# A helical minibinder at the surface of a DUF721 protein

The target was a DUF721 domain-containing protein from an Acidobacteriota bacterium: MKSVGSVLSQFLDRIASDEEIALIFLSELWPQIVGKDLASKSRPLALRDKRLLLTVPSEIWAKELTQLREMLVHAVNKHWDLSLIEKIDFEVRT

The starting design was a minibinder of 63 residues: SEDEEIERLEEELLNLLDEAIEERRSGRNPAQVRYLVRAAIRILERLMRAARERERERRRRRQ

A model of the two together, with the target as the first chain:
């Protein structure tokens, strides 16, 4: 059974079908999704199988954002009102 | 009307998305893909803003 009732649902189906497009959307909207402070210390790098990889500037920030992982997943999914991601991983880049 | 404007914006959003996906899959012009996504984001933000404004107006019961 398929339900096609709203443009938002159609938009999300397309985003789910092309993770590279979804990554571009997340990257452009990152400050609005997580706030300017967290966006200054993190940036979407890759998205695959609902796993979002973020770059962070140091291991200290990786540990800090790991404690916020659940909140970050919620913020991303709440922005779209959909389960866009399930997991977040971090990669340190300076 | 506002509803007609919203419907037009929704149609444009999906058209831009389809174009971006086709362009990405072609692999020929990555800059065009980003341009199409940015255009779609601007429309999405307008739709989200309009939805929030309508919700706020309903709660205030315009006086």
């Amino acid at each position: 059974m398929k339900s096609v009732g709203s443009v938002l649902s159609q938009f999300l189906d397309r985003i789910a079908s092309d993770e590279e497009i979804a990554l571009i959307f997340l990257s452009e909207l990152w400050p609005q999704i997580v706030g300017k402070d967290l966006a200054s210390k993190s940036r979407p790098l890759a998205l695959r199988d609902k796993r979002l990889l973020l770059t962070v500037p140091s291991e200290i920030w990786a540990k800090e954002l790991t404690q916020l992982r659940e909140m970050l997943v919620h913020a991303v999914n709440k922005h779209w009102d959909l389960s866009l991601i399930e997991k977040i991983d971090f990669e340190v880049r300076t | 009307s506002e509803d007609e404007e919203i419907e037009r914006l929704e149609e444009e959003l999906l058209n831009l998305l389809d174009e971006a996906i086709e362009e990405r899959r072609s692999g020929r012009n990555p800059a065009q893909v980003r341009y199409l996504v940015r255009a779609a984001i601007r429309i999405l933000e307008r739709l989200m803003r309009a939805a929030r404004e309508r919700e706020r107006e309903r709660r205030r019961r315009r006086q």

All structures and binding outcomes described here were computed, and none was measured in an experiment.

The site was largely helical, with a hydrophobic patch formed by target Phe11, Ile21, Ile24, Phe25 and Leu29. The binder covered it with Leu13, Leu14, Leu17 and Ile21 from its first helix, and Val37, Ala40, Ile41 and Leu44 from its second. Around the rim, salt bridges joined binder Asp18 to target Arg14, binder Arg24 to target Asp18 and Glu20, binder Arg25 to target Asp18, and binder Arg38 to target Glu28. Both chains had an Asp18 and an Ile21, so these deserve careful reading.

Each variant carried one substitution in the binder, made on the best design so far and compared with it. A substitution was kept only if the variant ranked better.

## Around target Ile21 and its acidic neighbours

Ala20→His, in the first helix, ranked far worse. The alanine had only grazed target Ile21, and with histidine the binder could not be placed reliably on the target. A bulky, polar ring may have been too much for this space, though there were no dependable contacts to confirm it.

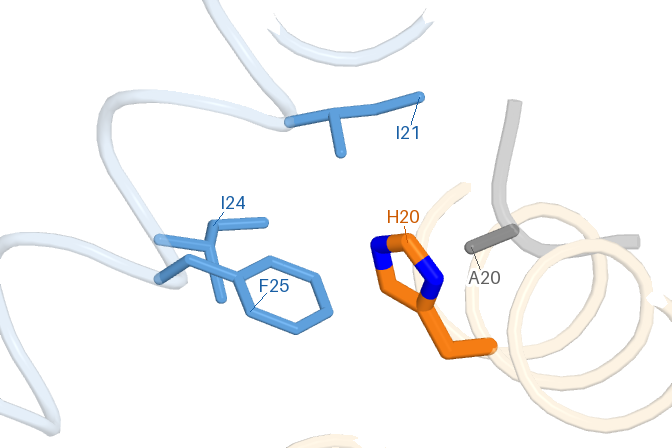
Ala20→His near target Ile21, Ile24 and Phe25, with the old side chain in gray, the new one in orange and target residues in blue. Throughout, dashed lines are the polar contacts of just the one model drawn; the text follows the consensus of the predictions, so the two can differ.

Arg24→Ala was predicted to impair binding. From the first helix, the arginine had lain against target Asp18, Glu20 and Ile21, pairing its positive charge with the acids. Alanine only brushed target Glu20 and Ile21, so the cost probably came from losing both reach and charge.

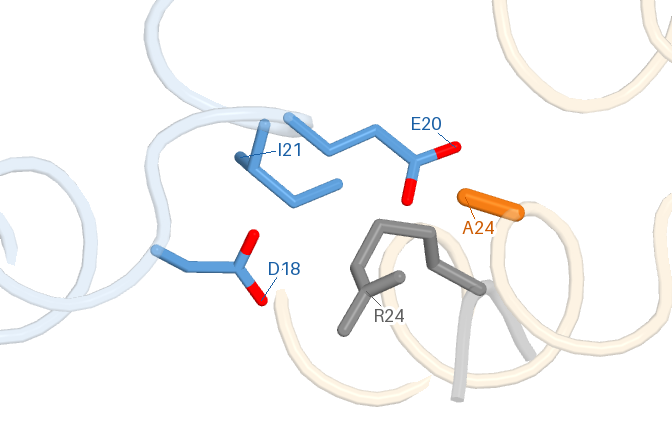
Arg24→Ala with target Asp18, Glu20 and Ile21.

Arg24→Tyr ranked worse. Tyrosine rested against target Glu20 and Ile24, but gave up the salt bridges and the packing with target Asp18 and Ile21. Bulk alone apparently could not replace a cation beside this acidic edge.

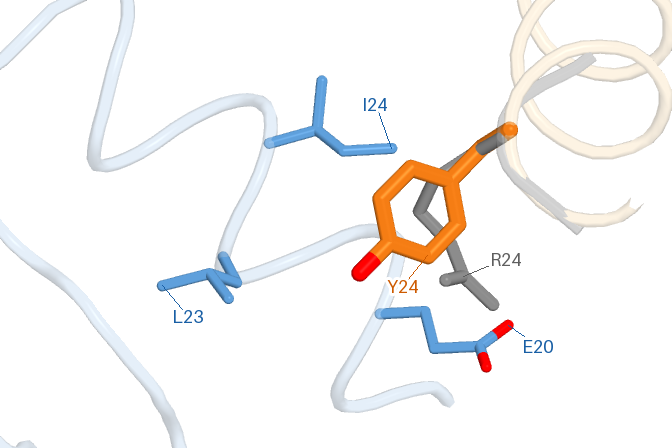
Arg24→Tyr with target Glu20, Leu23 and Ile24, the old binder laid onto the new pose.

In the second helix, Val37→Leu reduced predicted binding. Valine had sat against target Ile24 and Phe25, and leucine kept those contacts while also reaching target Ile21. However, binder Leu17 lost its contact with target Phe25. The longer side chain may have disturbed the way the two helices shared that ring, so that a local gain came at a neighbour's expense.

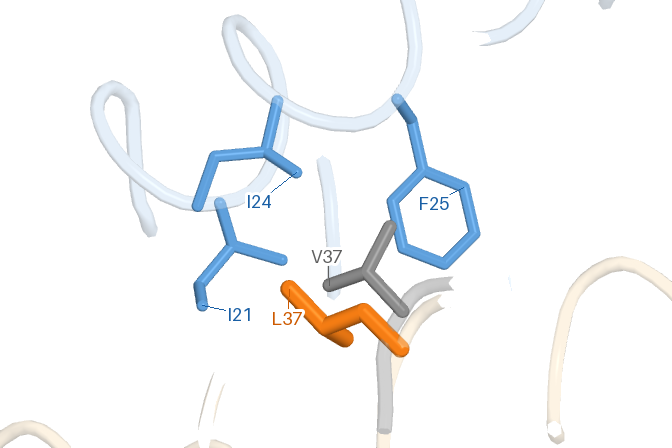
Val37→Leu with target Ile21, Ile24 and Phe25.

The predicted effect of Ala20→Leu was negative. Where alanine had lightly touched target Ile21, leucine packed against target Phe25. Elsewhere, binder Val37 gained contact with target Glu28, while binder Asp18 lost its salt bridge to target Arg14. This suggested that even a hydrophobic residue of this size could be accommodated only by shifting the interface.

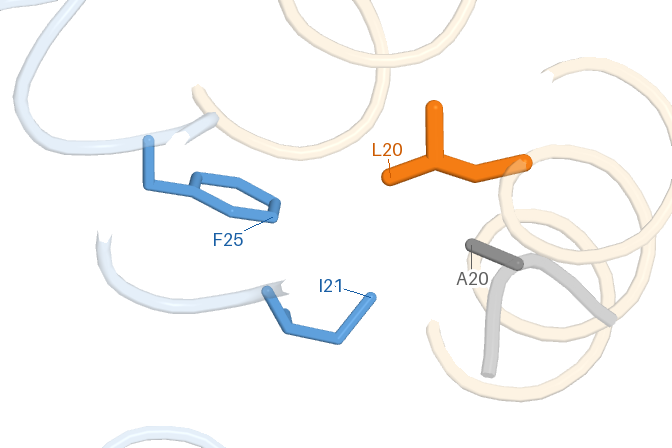
Ala20→Leu with target Ile21 and Phe25.

## The hydrophobic patch and its borders

Glu45→Met left predicted binding essentially unchanged and was not kept. The glutamate, in the second helix, had scarcely reached target Leu29, and methionine found no lasting contact with the target. The position seemed too peripheral for added hydrophobicity to matter.

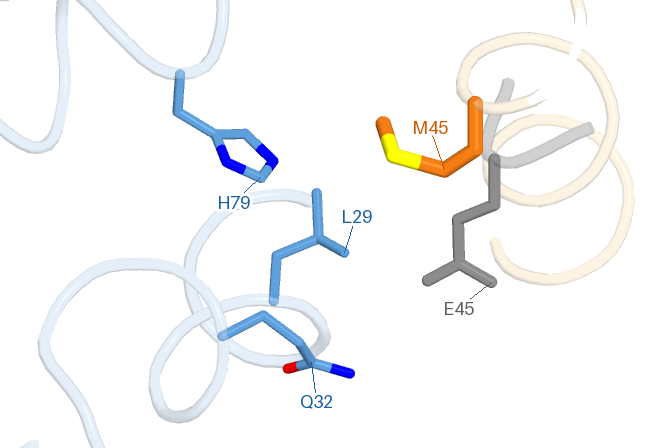
Glu45→Met with target Leu29, Gln32 and His79.

Leu17→Glu was predicted to be damaging. Leucine had occupied a central place against target Phe11, Arg14 and Phe25. Glutamate still touched target Phe11 and Arg14, and even formed a salt bridge with the latter, but lost target Phe25. The new ion pair probably did not repay the lost packing and the cost of moving a carboxylate from water to an aromatic surface.

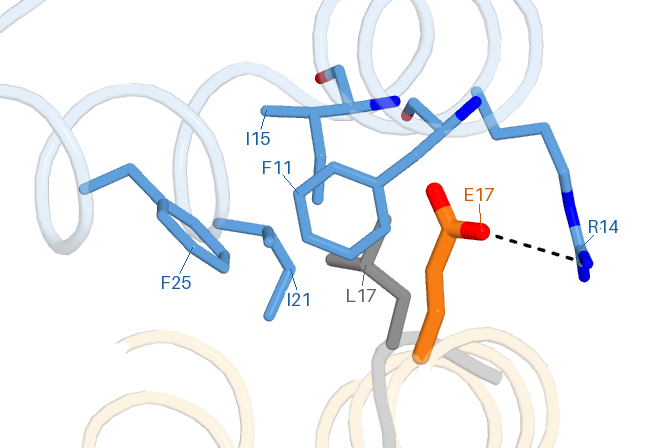
Leu17→Glu with target Phe11, Arg14 and Phe25.

With Ile21→Tyr, the binder ranked worse. Its isoleucine had packed against the target's own Ile21, and tyrosine extended that contact to target Arg14 and Asp18. Meanwhile, binder Arg24 lost its packing against target Ile21, so the ring may have intruded on space that the arginine used well.

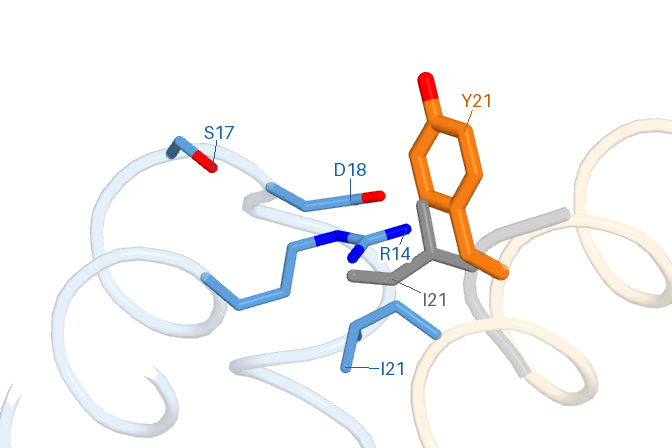
Binder Ile21→Tyr with target Arg14, Ser17, Asp18 and Ile21.

Leu44→Ile was predicted to improve binding, and this variant became the best design so far. Leucine had contacted target Phe11 and Trp80, whereas isoleucine retained only Phe11. The contacts therefore did not explain the gain. Isoleucine branches closer to the backbone, and that shape may simply have fitted better beside the ring.

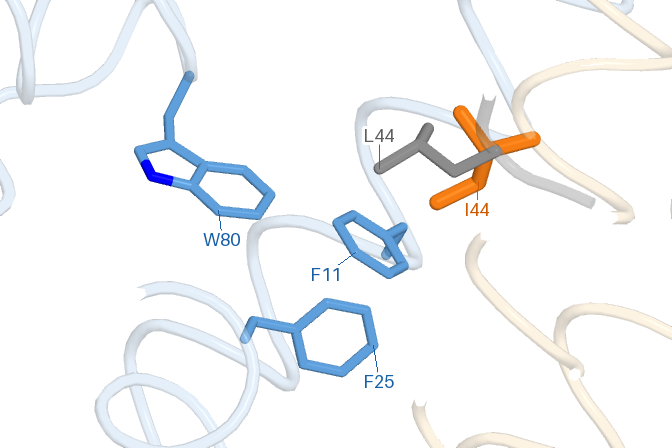
Leu44→Ile with target Phe11, Phe25 and Trp80.

On the design now carrying Ile44, Leu17→Ser ranked worse. Serine kept contact with target Phe11 and hydrogen-bonded to target Arg14, but did not reach target Phe25. In the binder's second helix, Ala40 switched from target Phe25 to Phe11, and Ile44 picked up target Leu8 and Phe25. The contact between the two Ile21 residues disappeared, as did the salt bridge from binder Arg25 to target Asp18. A small polar residue probably left a gap that this rearrangement could not make good.

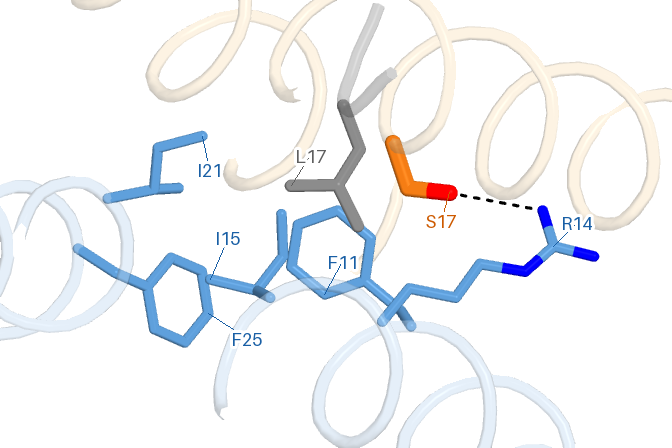
Leu17→Ser with target Phe11, Arg14 and Phe25.

Val37→Trp greatly reduced predicted binding. Valine had fitted against target Ile24 and Phe25, but the tryptophan variant gave no trustworthy arrangement of the complex. Together with the leucine result, this pointed to limited room at binder position 37.

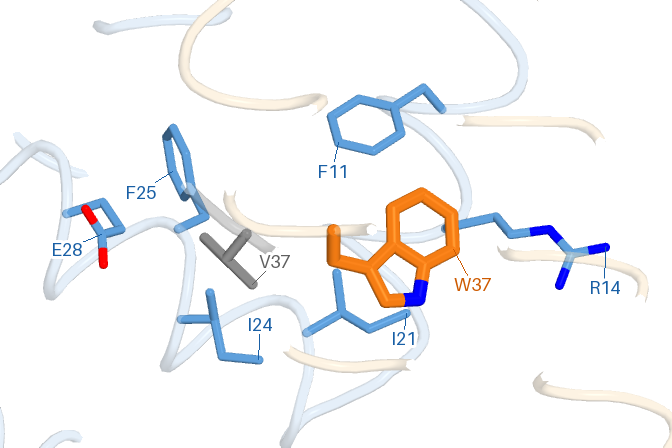
Val37→Trp with surrounding target residues, including Ile21, Ile24, Phe25 and Glu28.

Ala20→Leu, this time alongside Ile44, again ranked worse. Leucine replaced alanine's light touch with packing against target Ile21 and Phe25. Binder Ile6 and Leu47 also reached target Val4, and binder Ile44 reached target Leu8. In exchange, binder Leu14 lost target Gln10, binder Leu17 lost target Phe25, and binder Arg25 lost its salt bridge to target Asp18. As before, extra bulk appeared to create contacts by displacing more useful ones.

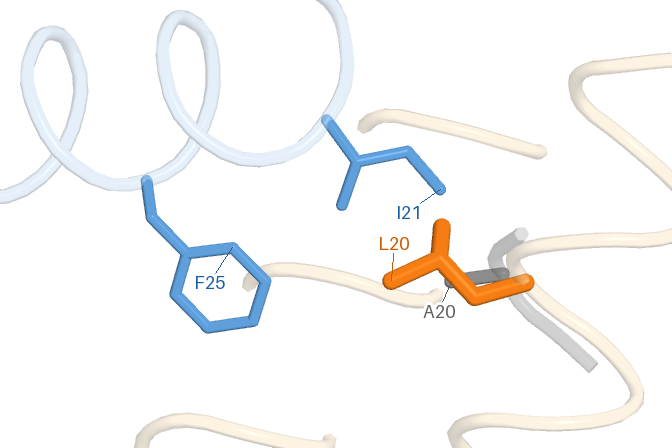
Ala20→Leu with target Ile21 and Phe25.

Repeated on the Ile44 design, Leu17→Glu was predicted to be severely damaging. Leucine had still spanned target Phe11, Arg14 and Phe25, and with glutamate no reliable binding mode emerged. A charge again seemed ill suited to this spot, although the contacts did not show why the penalty was larger this time.

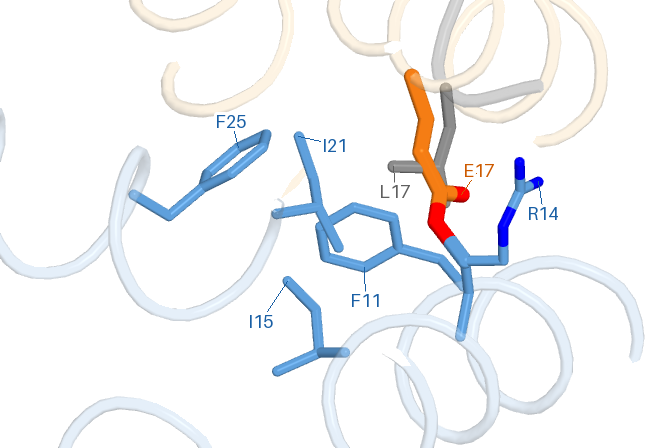
Leu17→Glu with target Phe11, Arg14, Ile15, Ile21 and Phe25.

## The acidic rim

Arg24→Ser had a negative predicted effect. In the best design so far, the arginine lay along target Asp18, Glu20 and Ile21 and formed a salt bridge with that aspartate. Serine offered only a hydrogen bond to target Glu20. A short, neutral donor was apparently a poor replacement for a long, charged side chain.

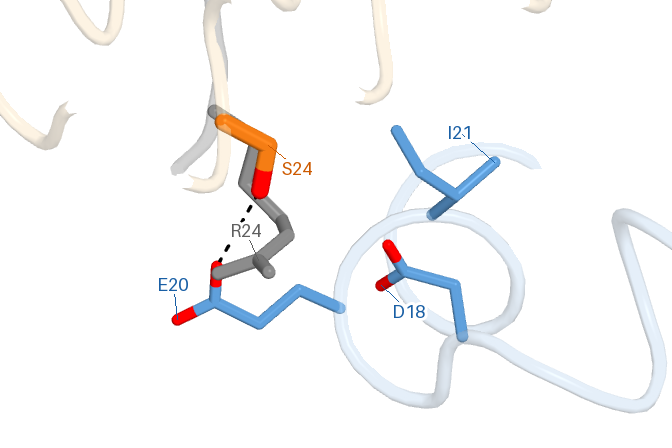
Arg24→Ser with target Asp18, Glu20 and Ile21.

The Arg38→Glu variant ranked far worse. This second-helix arginine had packed against target Glu28 and formed a salt bridge with it. After the charge reversal, the binder's placement became uncertain. The likely cause was that an attractive pair had been turned into facing negative charges.

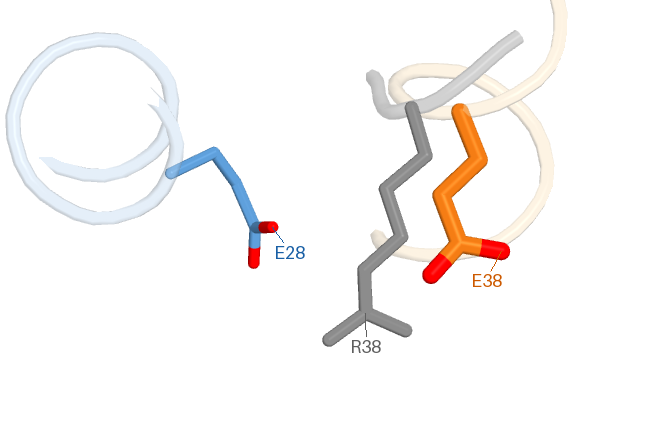
Arg38→Glu with target Glu28, the variant laid onto the earlier design's pose.

Arg25→Tyr, in the first helix, was predicted to impair binding sharply. The arginine had formed a salt bridge with target Asp18, and the tyrosine variant yielded no credible docked structure. Lost charge, an awkward ring or both could have been responsible, and this single substitution could not separate them.

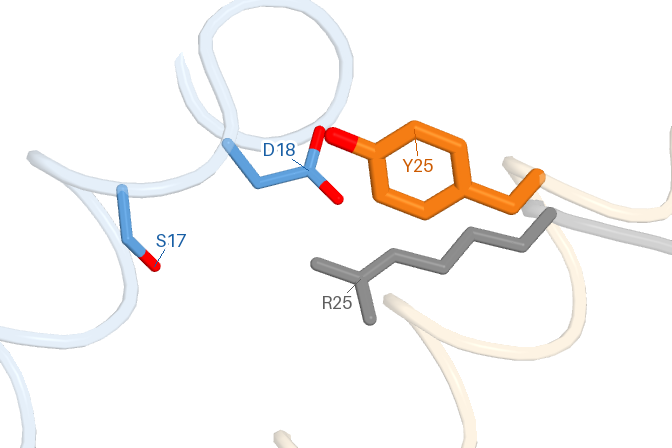
Arg25→Tyr with target Ser17 and Asp18, the variant laid onto the earlier design's pose.

## From target Phe25 to the ends of the site

Ala40→Thr was predicted to be advantageous, and Thr40 joined Ile44 in the best design so far. Both alanine and threonine packed against target Phe25, so no new partner accounted for the improvement. The modestly larger, branched side chain may have filled the space beside the ring more snugly. Its hydroxyl showed no hydrogen bond to the target.

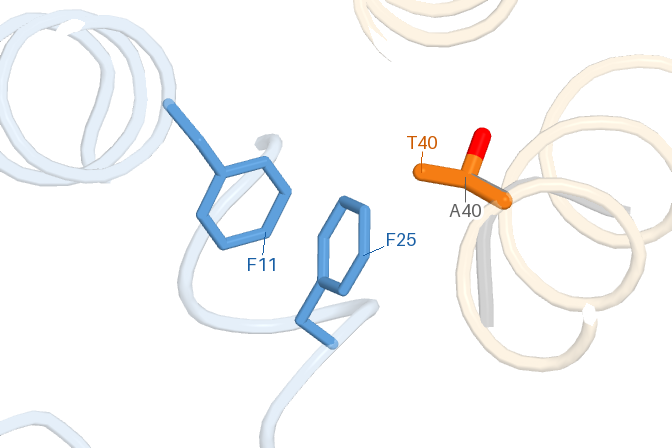
Ala40→Thr with target Phe11 and Phe25.

Arg24→Lys ranked far worse. Lysine preserved the salt bridges to target Asp18 and Glu20 and the packing against target Glu20 and Ile21, losing only the packing with the aspartate. Binder Thr40 also gained contact with target Phe11. Such small differences did not explain so large a drop. Arginine's flat guanidinium group may have met the acids with a geometry that lysine's compact amino group could not reproduce.

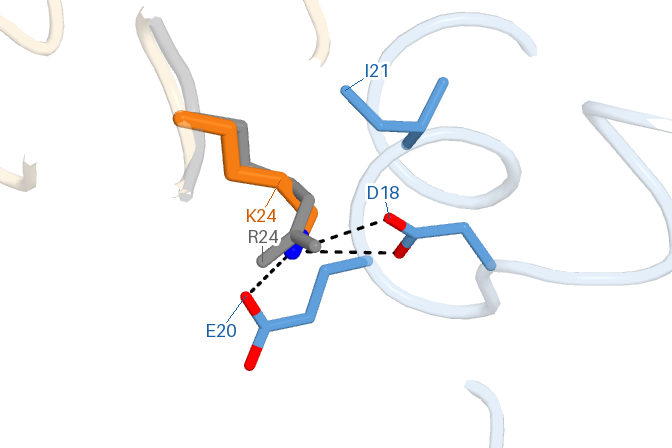
Arg24→Lys with target Asp18, Glu20 and Ile21.

Predicted binding was reduced by Glu10→Asp, near the start of the first helix. Both side chains lay against target Val7, leaving no obvious cause among the contacts. Aspartate is shorter than glutamate and less favourable in a helix, and either property might have contributed.

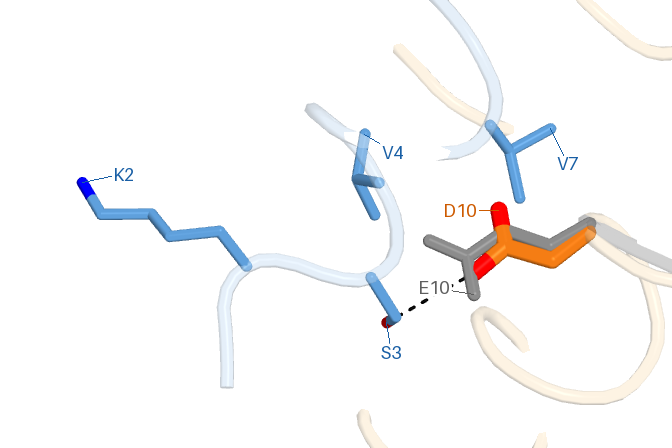
Glu10→Asp with target Lys2, Ser3, Val4 and Val7.

## The whole interface

The best design overall was Ala40→Thr/Leu44→Ile: SEDEEIERLEEELLNLLDEAIEERRSGRNPAQVRYLVRATIRIIERLMRAARERERERRRRRQ

It ranked far better than the starting design, and its interface was predicted with moderate confidence.

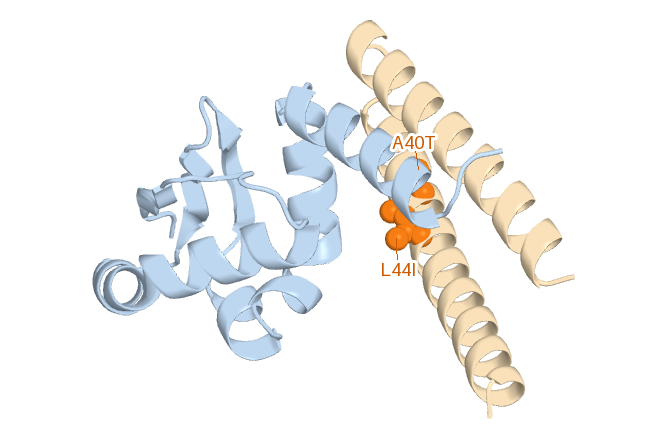
The final complex, with the target in pale blue, the binder in pale orange and the substituted side chains, Thr40 and Ile44, as orange spheres.

The predictions favoured a closely fitted, mostly aliphatic surface over the target's phenylalanines. Binder Leu13, Leu17 and Ile44 covered target Phe11, while binder Leu17, Val37, Thr40 and Ile41 surrounded target Phe25. Binder Leu13 and Ile41 were never varied, so their roles rested on modelled contacts alone. Both gains came from modest changes to β-branched side chains in the second helix.

At the rim, the predictions favoured complementary charges: binder Arg24 against target Asp18 and Glu20, binder Arg38 against target Glu28, and the unvaried binder Asp18 against target Arg14. Arginine outranked every alternative tried at binder position 24, including lysine. It was also preferred to tyrosine at position 25, although that salt bridge was absent from the final model. Glutamate was preferred to aspartate at position 10, while position 45 tolerated methionine.

The changes to avoid in the binder, according to these predictions, were polar or charged residues at position 17, bulkier replacements for Ala20, Ile21 or Val37, and a negative charge facing target Glu28.